Substitutions in a nanobody directed at a cupin domain protein

The target was an (S)-ureidoglycine aminohydrolase cupin domain-containing protein from Sphingomonadaceae, possibly a single domain of it. Its site combined the faces of several strands with neighbouring loops, one rich in proline. The binder was a 125-residue nanobody. All structures and binding outcomes described here were computed rather than measured.

Target sequence: MAAIKFMARQAFDALGEGKPVPEPLGVPVSHVRSMSQPSSSAAGTRCGVWECTPGRWRRQITQAEFCHFLEGDCTFEPEDGEPVVINGGDVIYFPENSLGVWDVRETCRKIFILFDESATA

Starting nanobody: EVQLVESGGGLVQPGGSLRLSCAASGVTFSDSVMGWFRQAPGKGREFVATHYTSSRSDRTNYADSVKGRFTISRDNAGNSVYLQMNSLRAEDTAVYYCLFVEYLDDNIYDYLTYWGQGTQVTVSS

Predicted structure:
């Protein structure tokens, strides 16, 4: 299996038109542009780039996620626990079933990988 | 091909009610969102209400401006979503668009978004 190169800056330049988040909670409505690698060869694993404009909306990703915010200003408000303030440069790890609300104040851009933690057992 | 057809719009007096319907075809309803956005003249599309359904749970969300007045409901057997609009105000005047979001996986990052052609709601005395 060969290494897969993912050029994050060029990937952002190639993103298409934004679309509204599935479950917005107010105005403005966040719009997302994203790109995954062309081949998600590992079962359940995905990586790519993601851009989100300001707005409040529900995070419903159940897989674990490791991500690096390249720029932006947002808060993640978990269903349980304290809000997490995120700025450009920050690295965030979401365990499986980290559900809650995004509050995006300035357009965010991140690189991410989604994966299953159960595969480590 | 996914198609969405809205109906139920019209002219109503302030304080009145309307019920919008959206029929979807070419879709599977598991792990999907249906909902309503609206667009007033000279403005962008604004969120009104969404209904999410999955094998695990259902959820609804409302814009603050309509909370308590509008109710979204969904008939998965009929592939339809409805918006009951009560206590209508002049500011509710807009073209109302049905939205359908299909997740390509259990993952919000991979989803497809479809829009209906819209139905006009006018609230005027």
């Amino acid at each position: 299996m060969a290494a897969i190169k993912f050029m994050a800056r060029q990937a952002f330049d190639a993103l298409g038109e934004g679309k509204p988040v599935p479950e917005p909670l107010g105005v403005p409505v966040s719009h997302v542009r994203s790109m995954s690698q062309p081949s998600s060869s590992a079962a359940g694993t995905r990586c790519g780039v993601w851009e989100c404009t300001p707005g409040r909306w529900r995070r419903q990703i159940t897989q674990a996620e490791f991500c690096h915010f390249l720029e932006g200003d947002c808060t993640f408000e978990p269903e349980d626990g304290e809000p997490v303030v995120i700025n450009g440069g920050d690295v965030i790890y979401f365990p499986e079933n980290s559900l809650g609300v995004w509050d995006v104040r300035e357009t965010c851009r991140k690189i991410f990988i989604l994966f299953d933690e159960s595969a480590t057992a | 091909e996914v198609q969405l057809v809205e109906s139920g719009g019209g002219l109503v007096q302030p304080g009145g009610s309307l019920r919008l319907s959206c029929a979807a075809s070419g879709v599977t309803f598991s792990d999907s969102v249906m909902g309503w956005f609206r667009q007033a003249p000279g403005k962008g599309r604004e969120f009104v209400a969404t209904h999410y359904t999955s094998s695990r749970s259902d959820r609804t969300n409302y814009a603050d401006s309509v909370k308590g007045r509008f109710t979204i409901s969904r008939d998965n057997a009929g592939n339809s979503v409805y918006l009951q609009m009560n206590s209508l105000r002049a500011e509710d005047t807009a073209v109302y668009y049905c939205l359908f979001v299909e997740y390509l996986d259990d993952n919000i990052y991979d989803y497809l978004t479809y829009w209906g052609q819209g139905t006009q709601v006018t609230v005027s005395s």

The target's loops contributed K19 to G26, T62 and Q63, while its strands supplied residues including R46, W50, R58 to Q60, E65, K110, F112 and L114. Numbering is sequential along each chain and follows no antibody scheme. All substitutions were in the binder, and each trial was compared with the baseline, the best design up to that point.

Trial 1. With R59V/Y103L/Y109V, the modelled interface deteriorated sharply, and no reliable pose emerged. Binder R59 in CDR2 had formed a salt bridge with target E23. In CDR3, Y103 had rested on target P22, while Y109 had packed against target W50, F112 and L114 and hydrogen-bonded to E65 and K110. Valine offers neither the reach nor the polar groups for such contacts, although the loss could not be assigned to one substitution.

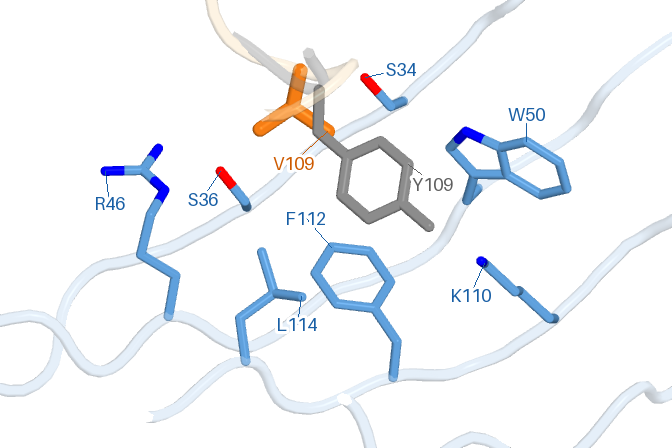
Y109V is shown near target W50, K110, F112 and L114, with the old side chain gray, the new one orange and target residues blue. These views use one predicted model apiece and draw its polar contacts as dashes; the text goes by what most predictions agree on, which may be fewer bonds.

Trial 2. R59K alone made the modelled interface deteriorate, leaving the pose uncertain. The binder's arginine had paired with target E23, lain against R58 and hydrogen-bonded to Q60. Lysine keeps the charge, so arginine's flat guanidinium group, which can stack and donate several hydrogen bonds, probably mattered too.

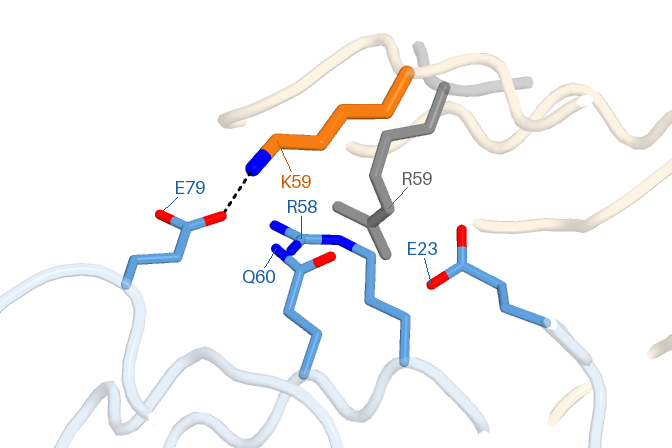
R59K is shown with target E23, R58 and Q60.

Trial 3. V101I left the modelled interface essentially unchanged. This CDR3 position touched target P22 with either side chain, so the extra carbon apparently added little. Binder D110 also stopped packing against target R46. The starting design remained the baseline.

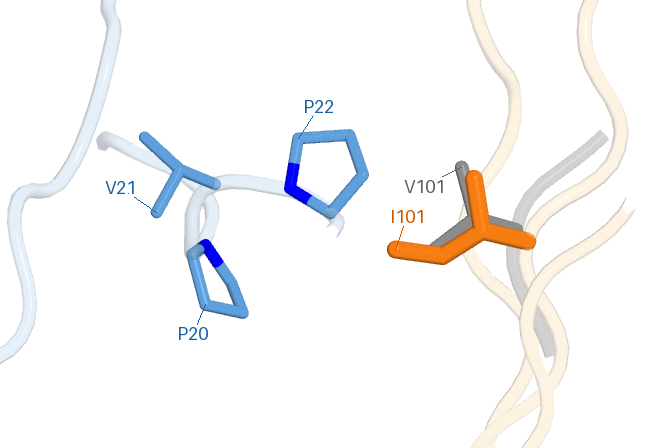
V101I is shown beside target P20, V21 and P22.

Trial 4. Y52L/D110W/Y111L brought a large deterioration in the modelled interface, with no dependable pose. Binder Y52 in CDR2 had packed against target E23 and Q60, and D110 in CDR3 had formed a salt bridge with target R46. Binder Y111 had lain against target K19 and P22 and hydrogen-bonded to the P20 backbone. Tryptophan cannot supply the negative charge, nor leucine the tyrosine hydroxyl, and either loss may have contributed.

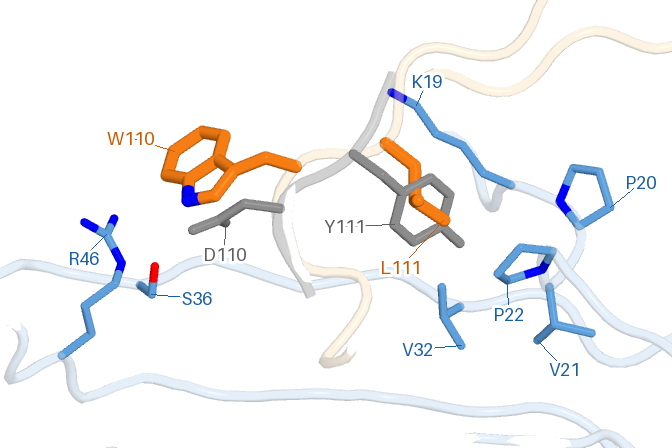
Y111L and D110W are shown with target K19, P20, P22 and R46.

Trial 5. The modelled interface improved with Y52L/V101I, which became the baseline. Binder L52 kept the packing on target E23 but not on Q60, while I101 still met target P22. Elsewhere, binder N107 gained hydrogen bonds to target R59 and T62, and a few contacts disappeared, including the bond from binder R59 to target Q60. Because V101I alone had been neutral, Y52L was the likely cause, by itself or in combination, perhaps by letting the loops settle differently.

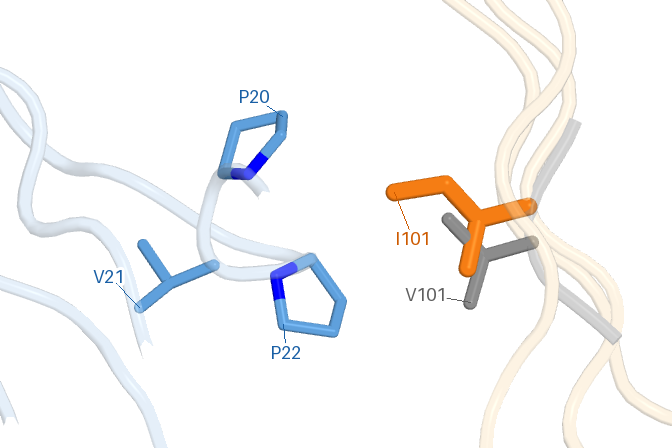
V101I is shown against target P20, V21 and P22.

Trial 6. After N107V/Y111G, the modelled interface deteriorated severely and could not be placed with confidence. The small amide of binder N107 in CDR3 had hydrogen-bonded to target T62 and Q63, which a valine side chain cannot do. Glycine removed the whole ring that binder Y111 had laid against target K19 and P22. Two separate patches were thus altered at once.

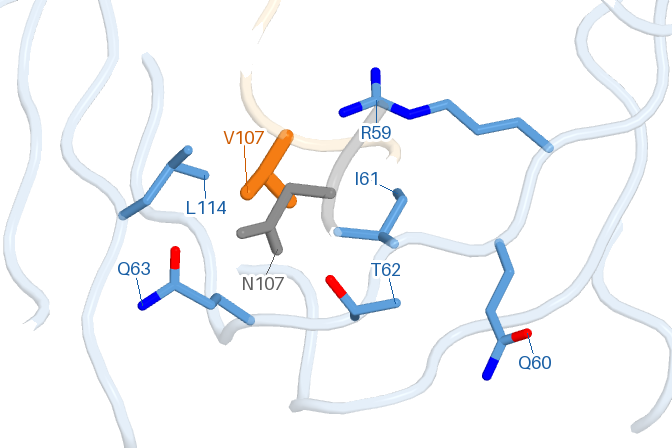
N107V is shown among target R59, T62, Q63 and L114.

Trial 7. Y109K/Y111H also produced a steep deterioration of the modelled interface. Binder K109 only grazed target S34, S36 and R46, whereas tyrosine had nestled against W50, F112 and L114. A flexible cation was probably ill suited to this largely hydrophobic pocket, which also held target K110. Binder H111 scarcely reached target K19 and lacked the tyrosine's contacts with P20 and P22.

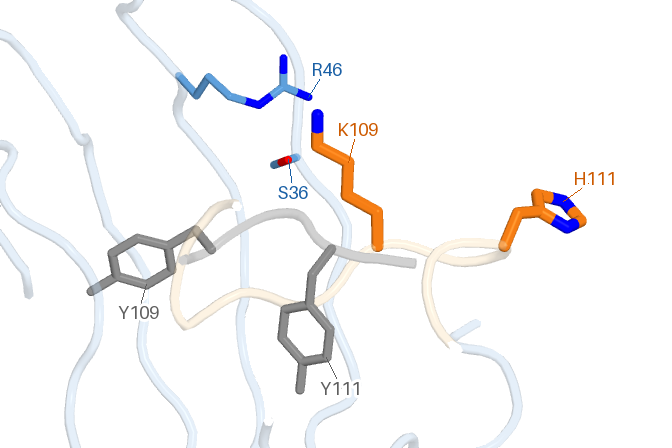
Y109K and Y111H are shown near target S36 and R46, with the old binder laid onto the new pose.

Trial 8. With D110E/Y111D, the modelled interface deteriorated greatly, and no credible pose was found. Glutamate preserved the charge with which binder D110 had paired with target R46, though on a longer arm. Aspartate at binder position 111 was the more drastic change, since a short anion cannot cover target P22 as an aromatic ring does. It was the likelier cause, but was not tested alone.

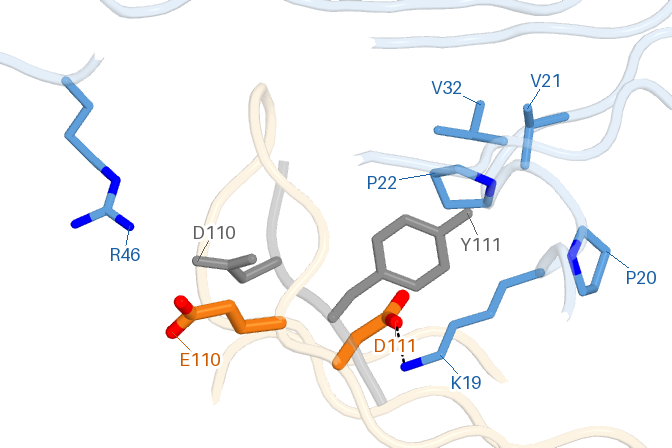
Y111D and D110E are shown with target K19, P20, P22 and R46.

Trial 9. I108Y improved the modelled interface and was carried forward. Before and after, this CDR3 residue made a backbone hydrogen bond to target R59. No new contact appeared, and some were lost, including binder V33 on target P22 and the salt bridge from binder D105 to target R46. The contacts therefore did not explain the gain.

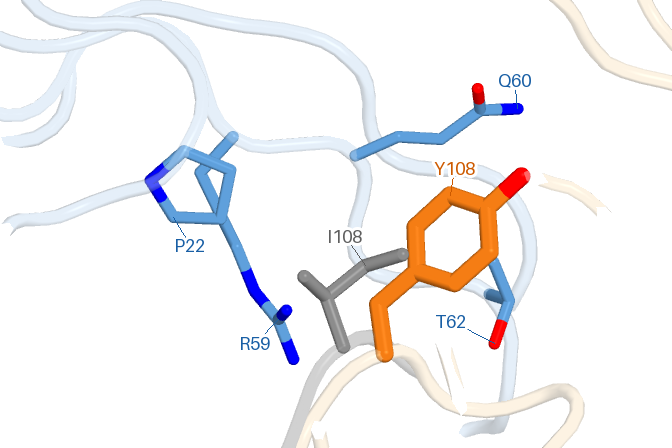
I108Y is shown near target P22, R59, Q60 and T62.

Trial 10. A marked deterioration of the modelled interface followed N107R/Y108I/D110G. Binder R107 lost the asparagine's hydrogen bonds to target R59 and Q63 and brought a positive charge close to target R46, which was probably unfavorable. Reverting binder position 108 undid the previous gain's substitution, and the isoleucine now lay on target R46 without the backbone bond to R59. Binder D110 had only brushed the target in this baseline, and glycine made no lasting contact.

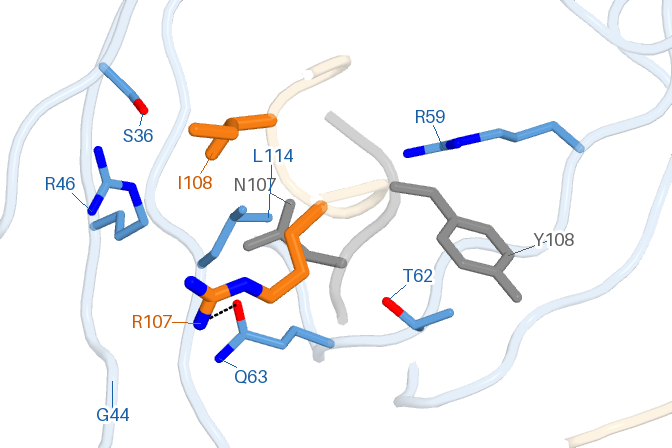
N107R and Y108I are shown with target R46, R59, T62 and Q63.

Trial 11. N107Q/Y109Q/D110N caused the modelled interface to deteriorate substantially. Binder Q107 retained an amide, but only packed on target Q63 and bonded to T62 through the backbone. Binder Q109 hydrogen-bonded to target Q63 and touched L114, abandoning W50, E65, K110 and F112, while N110 had no stable partner. Hydrogen-bonding groups seemed insufficient without the original side-chain shapes.

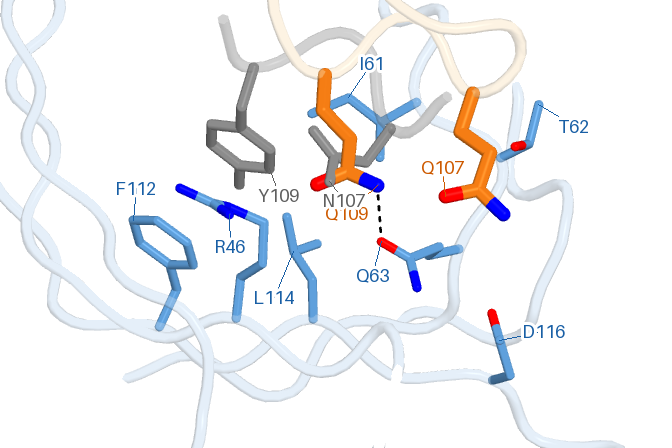
Y109Q and N107Q are shown with target T62, Q63, F112 and L114.

Trial 12. D58S/I101V/L112V made no appreciable difference to the modelled interface, and the baseline stood. Binder positions 58 in CDR2 and 112 in CDR3 had no persistent target contact in either form. At binder position 101, valine met target P22 just as isoleucine had, in agreement with trial 3.

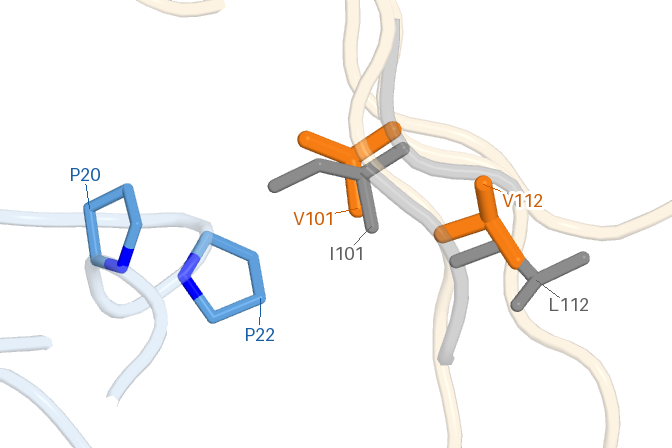
I101V and L112V are shown near target P20 and P22.

Trial 13. The modelled interface deteriorated heavily with R56G/R59K/Y108R, and its pose was unresolved. Glycine removed the CDR2 side chain that had packed on target T62, and R59K had already been unfavorable alone. Arginine at binder position 108 may have compounded the damage by adding positive charge near target R59.

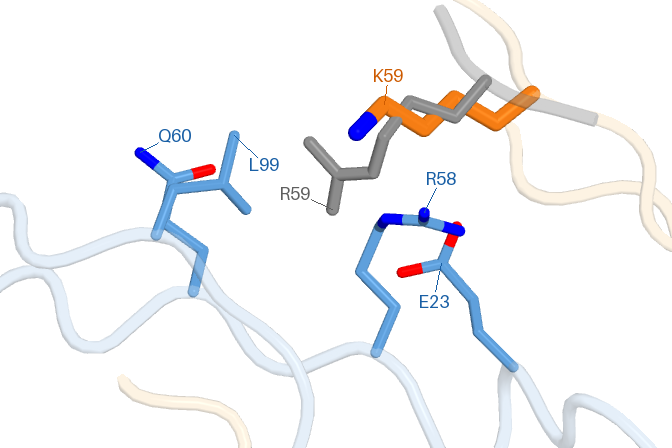
R59K is shown beside target E23, R58, Q60 and L99.

Trial 14. Y109F/D110N led to a large deterioration in the modelled interface. Binder F109 still packed against target W50, F112 and L114, but without a hydroxyl it lost the hydrogen bonds to E65 and K110. Binder position 110 barely reached target S36 and R46 either way. The missing hydroxyl was thus the more plausible cause, although the loss of negative charge could not be excluded.

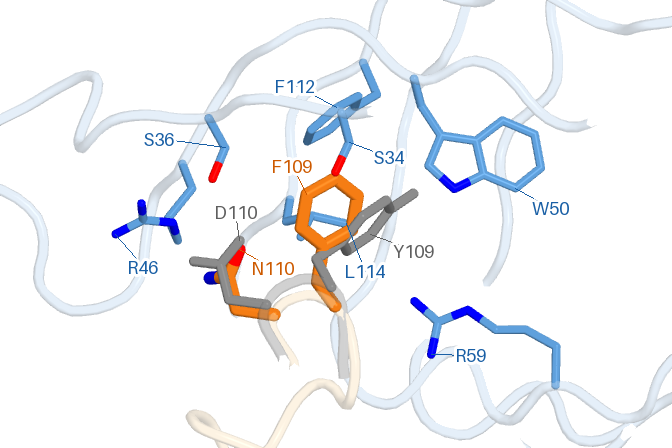
Y109F and D110N are shown with target R46, W50, F112 and L114.

Trial 15. L52F/T53S/T113V improved the modelled interface and became the baseline. Binder F52 packed on target E23 as leucine had, and position 53 in CDR2 made no regular contact. In CDR3, T113 had merely grazed target K19, whereas V113 packed on both K19 and P20. Exchanging a hydroxyl for a methyl plausibly suited the lysine's hydrocarbon stem and the proline ring. Binder Y108 also gained packing on target Q60, and no single substitution could be credited.

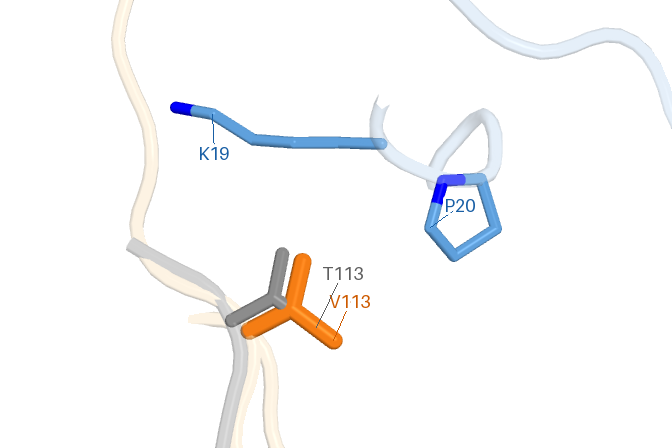
T113V is shown against target K19 and P20.

Trial 16. With Y108T/Y111M, the modelled interface deteriorated sharply, leaving no trustworthy pose. Binder Y108 had packed on target Q60 and T62, a span that threonine was probably too short to cover. Methionine at binder position 111 was hydrophobic, but offered neither a ring for target P22 nor a hydroxyl for the P20 backbone.

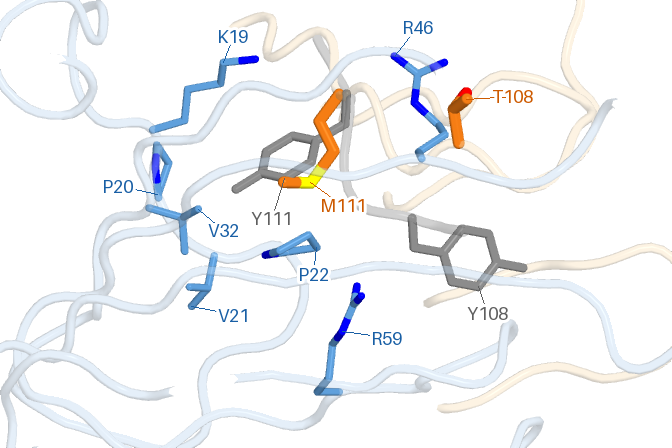
Y111M and Y108T are shown near target K19, P20, P22 and R59, with the variant laid onto the earlier design's pose.

The best design was that of trial 15, which differed from the start by Y52F/T53S/V101I/I108Y/T113V. Its modelled interface was confidently placed and greatly improved over the original.

Final nanobody: EVQLVESGGGLVQPGGSLRLSCAASGVTFSDSVMGWFRQAPGKGREFVATHFSSSRSDRTNYADSVKGRFTISRDNAGNSVYLQMNSLRAEDTAVYYCLFIEYLDDNYYDYLVYWGQGTQVTVSS

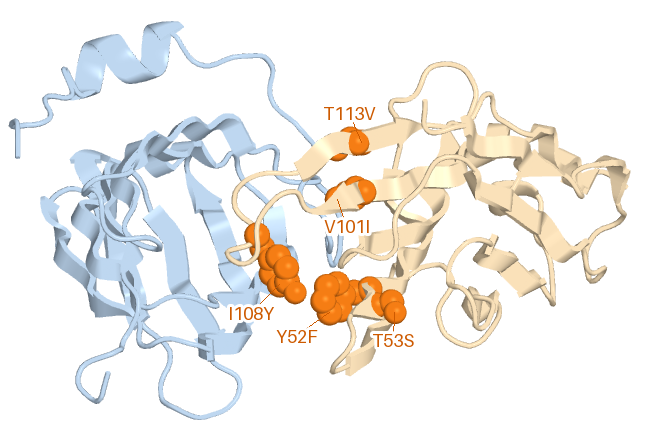
The final complex is shown with the target pale blue, the binder pale orange and the side chains that differ from the start as orange spheres.

Against this target, the predictions favored two CDR3 tyrosines able both to pack and to hydrogen-bond. Binder Y109 lay against target W50, F112 and L114 and bonded to E65 and K110, while binder Y111 covered target K19 and P22 and bonded to the P20 backbone. Every variant replacing either fared much worse, though always alongside other substitutions. The predictions also favored arginine over lysine at binder position 59, facing target E23, and tyrosine over isoleucine at 108, beside target Q60 and T62. More tentatively, they favored a compact asparagine at 107 for target Q63.

Nonpolar side chains suited the target's proline-rich loop: leucine or phenylalanine at binder position 52, valine or isoleucine at 101, and valine at 113. Binder positions 53, 58 and 112 tolerated the changes tried. The predictions argued against stripping the ring or hydroxyl from Y109 or Y111, and against adding positive charge at binder positions 107 to 109, near the target's own arginines and lysine.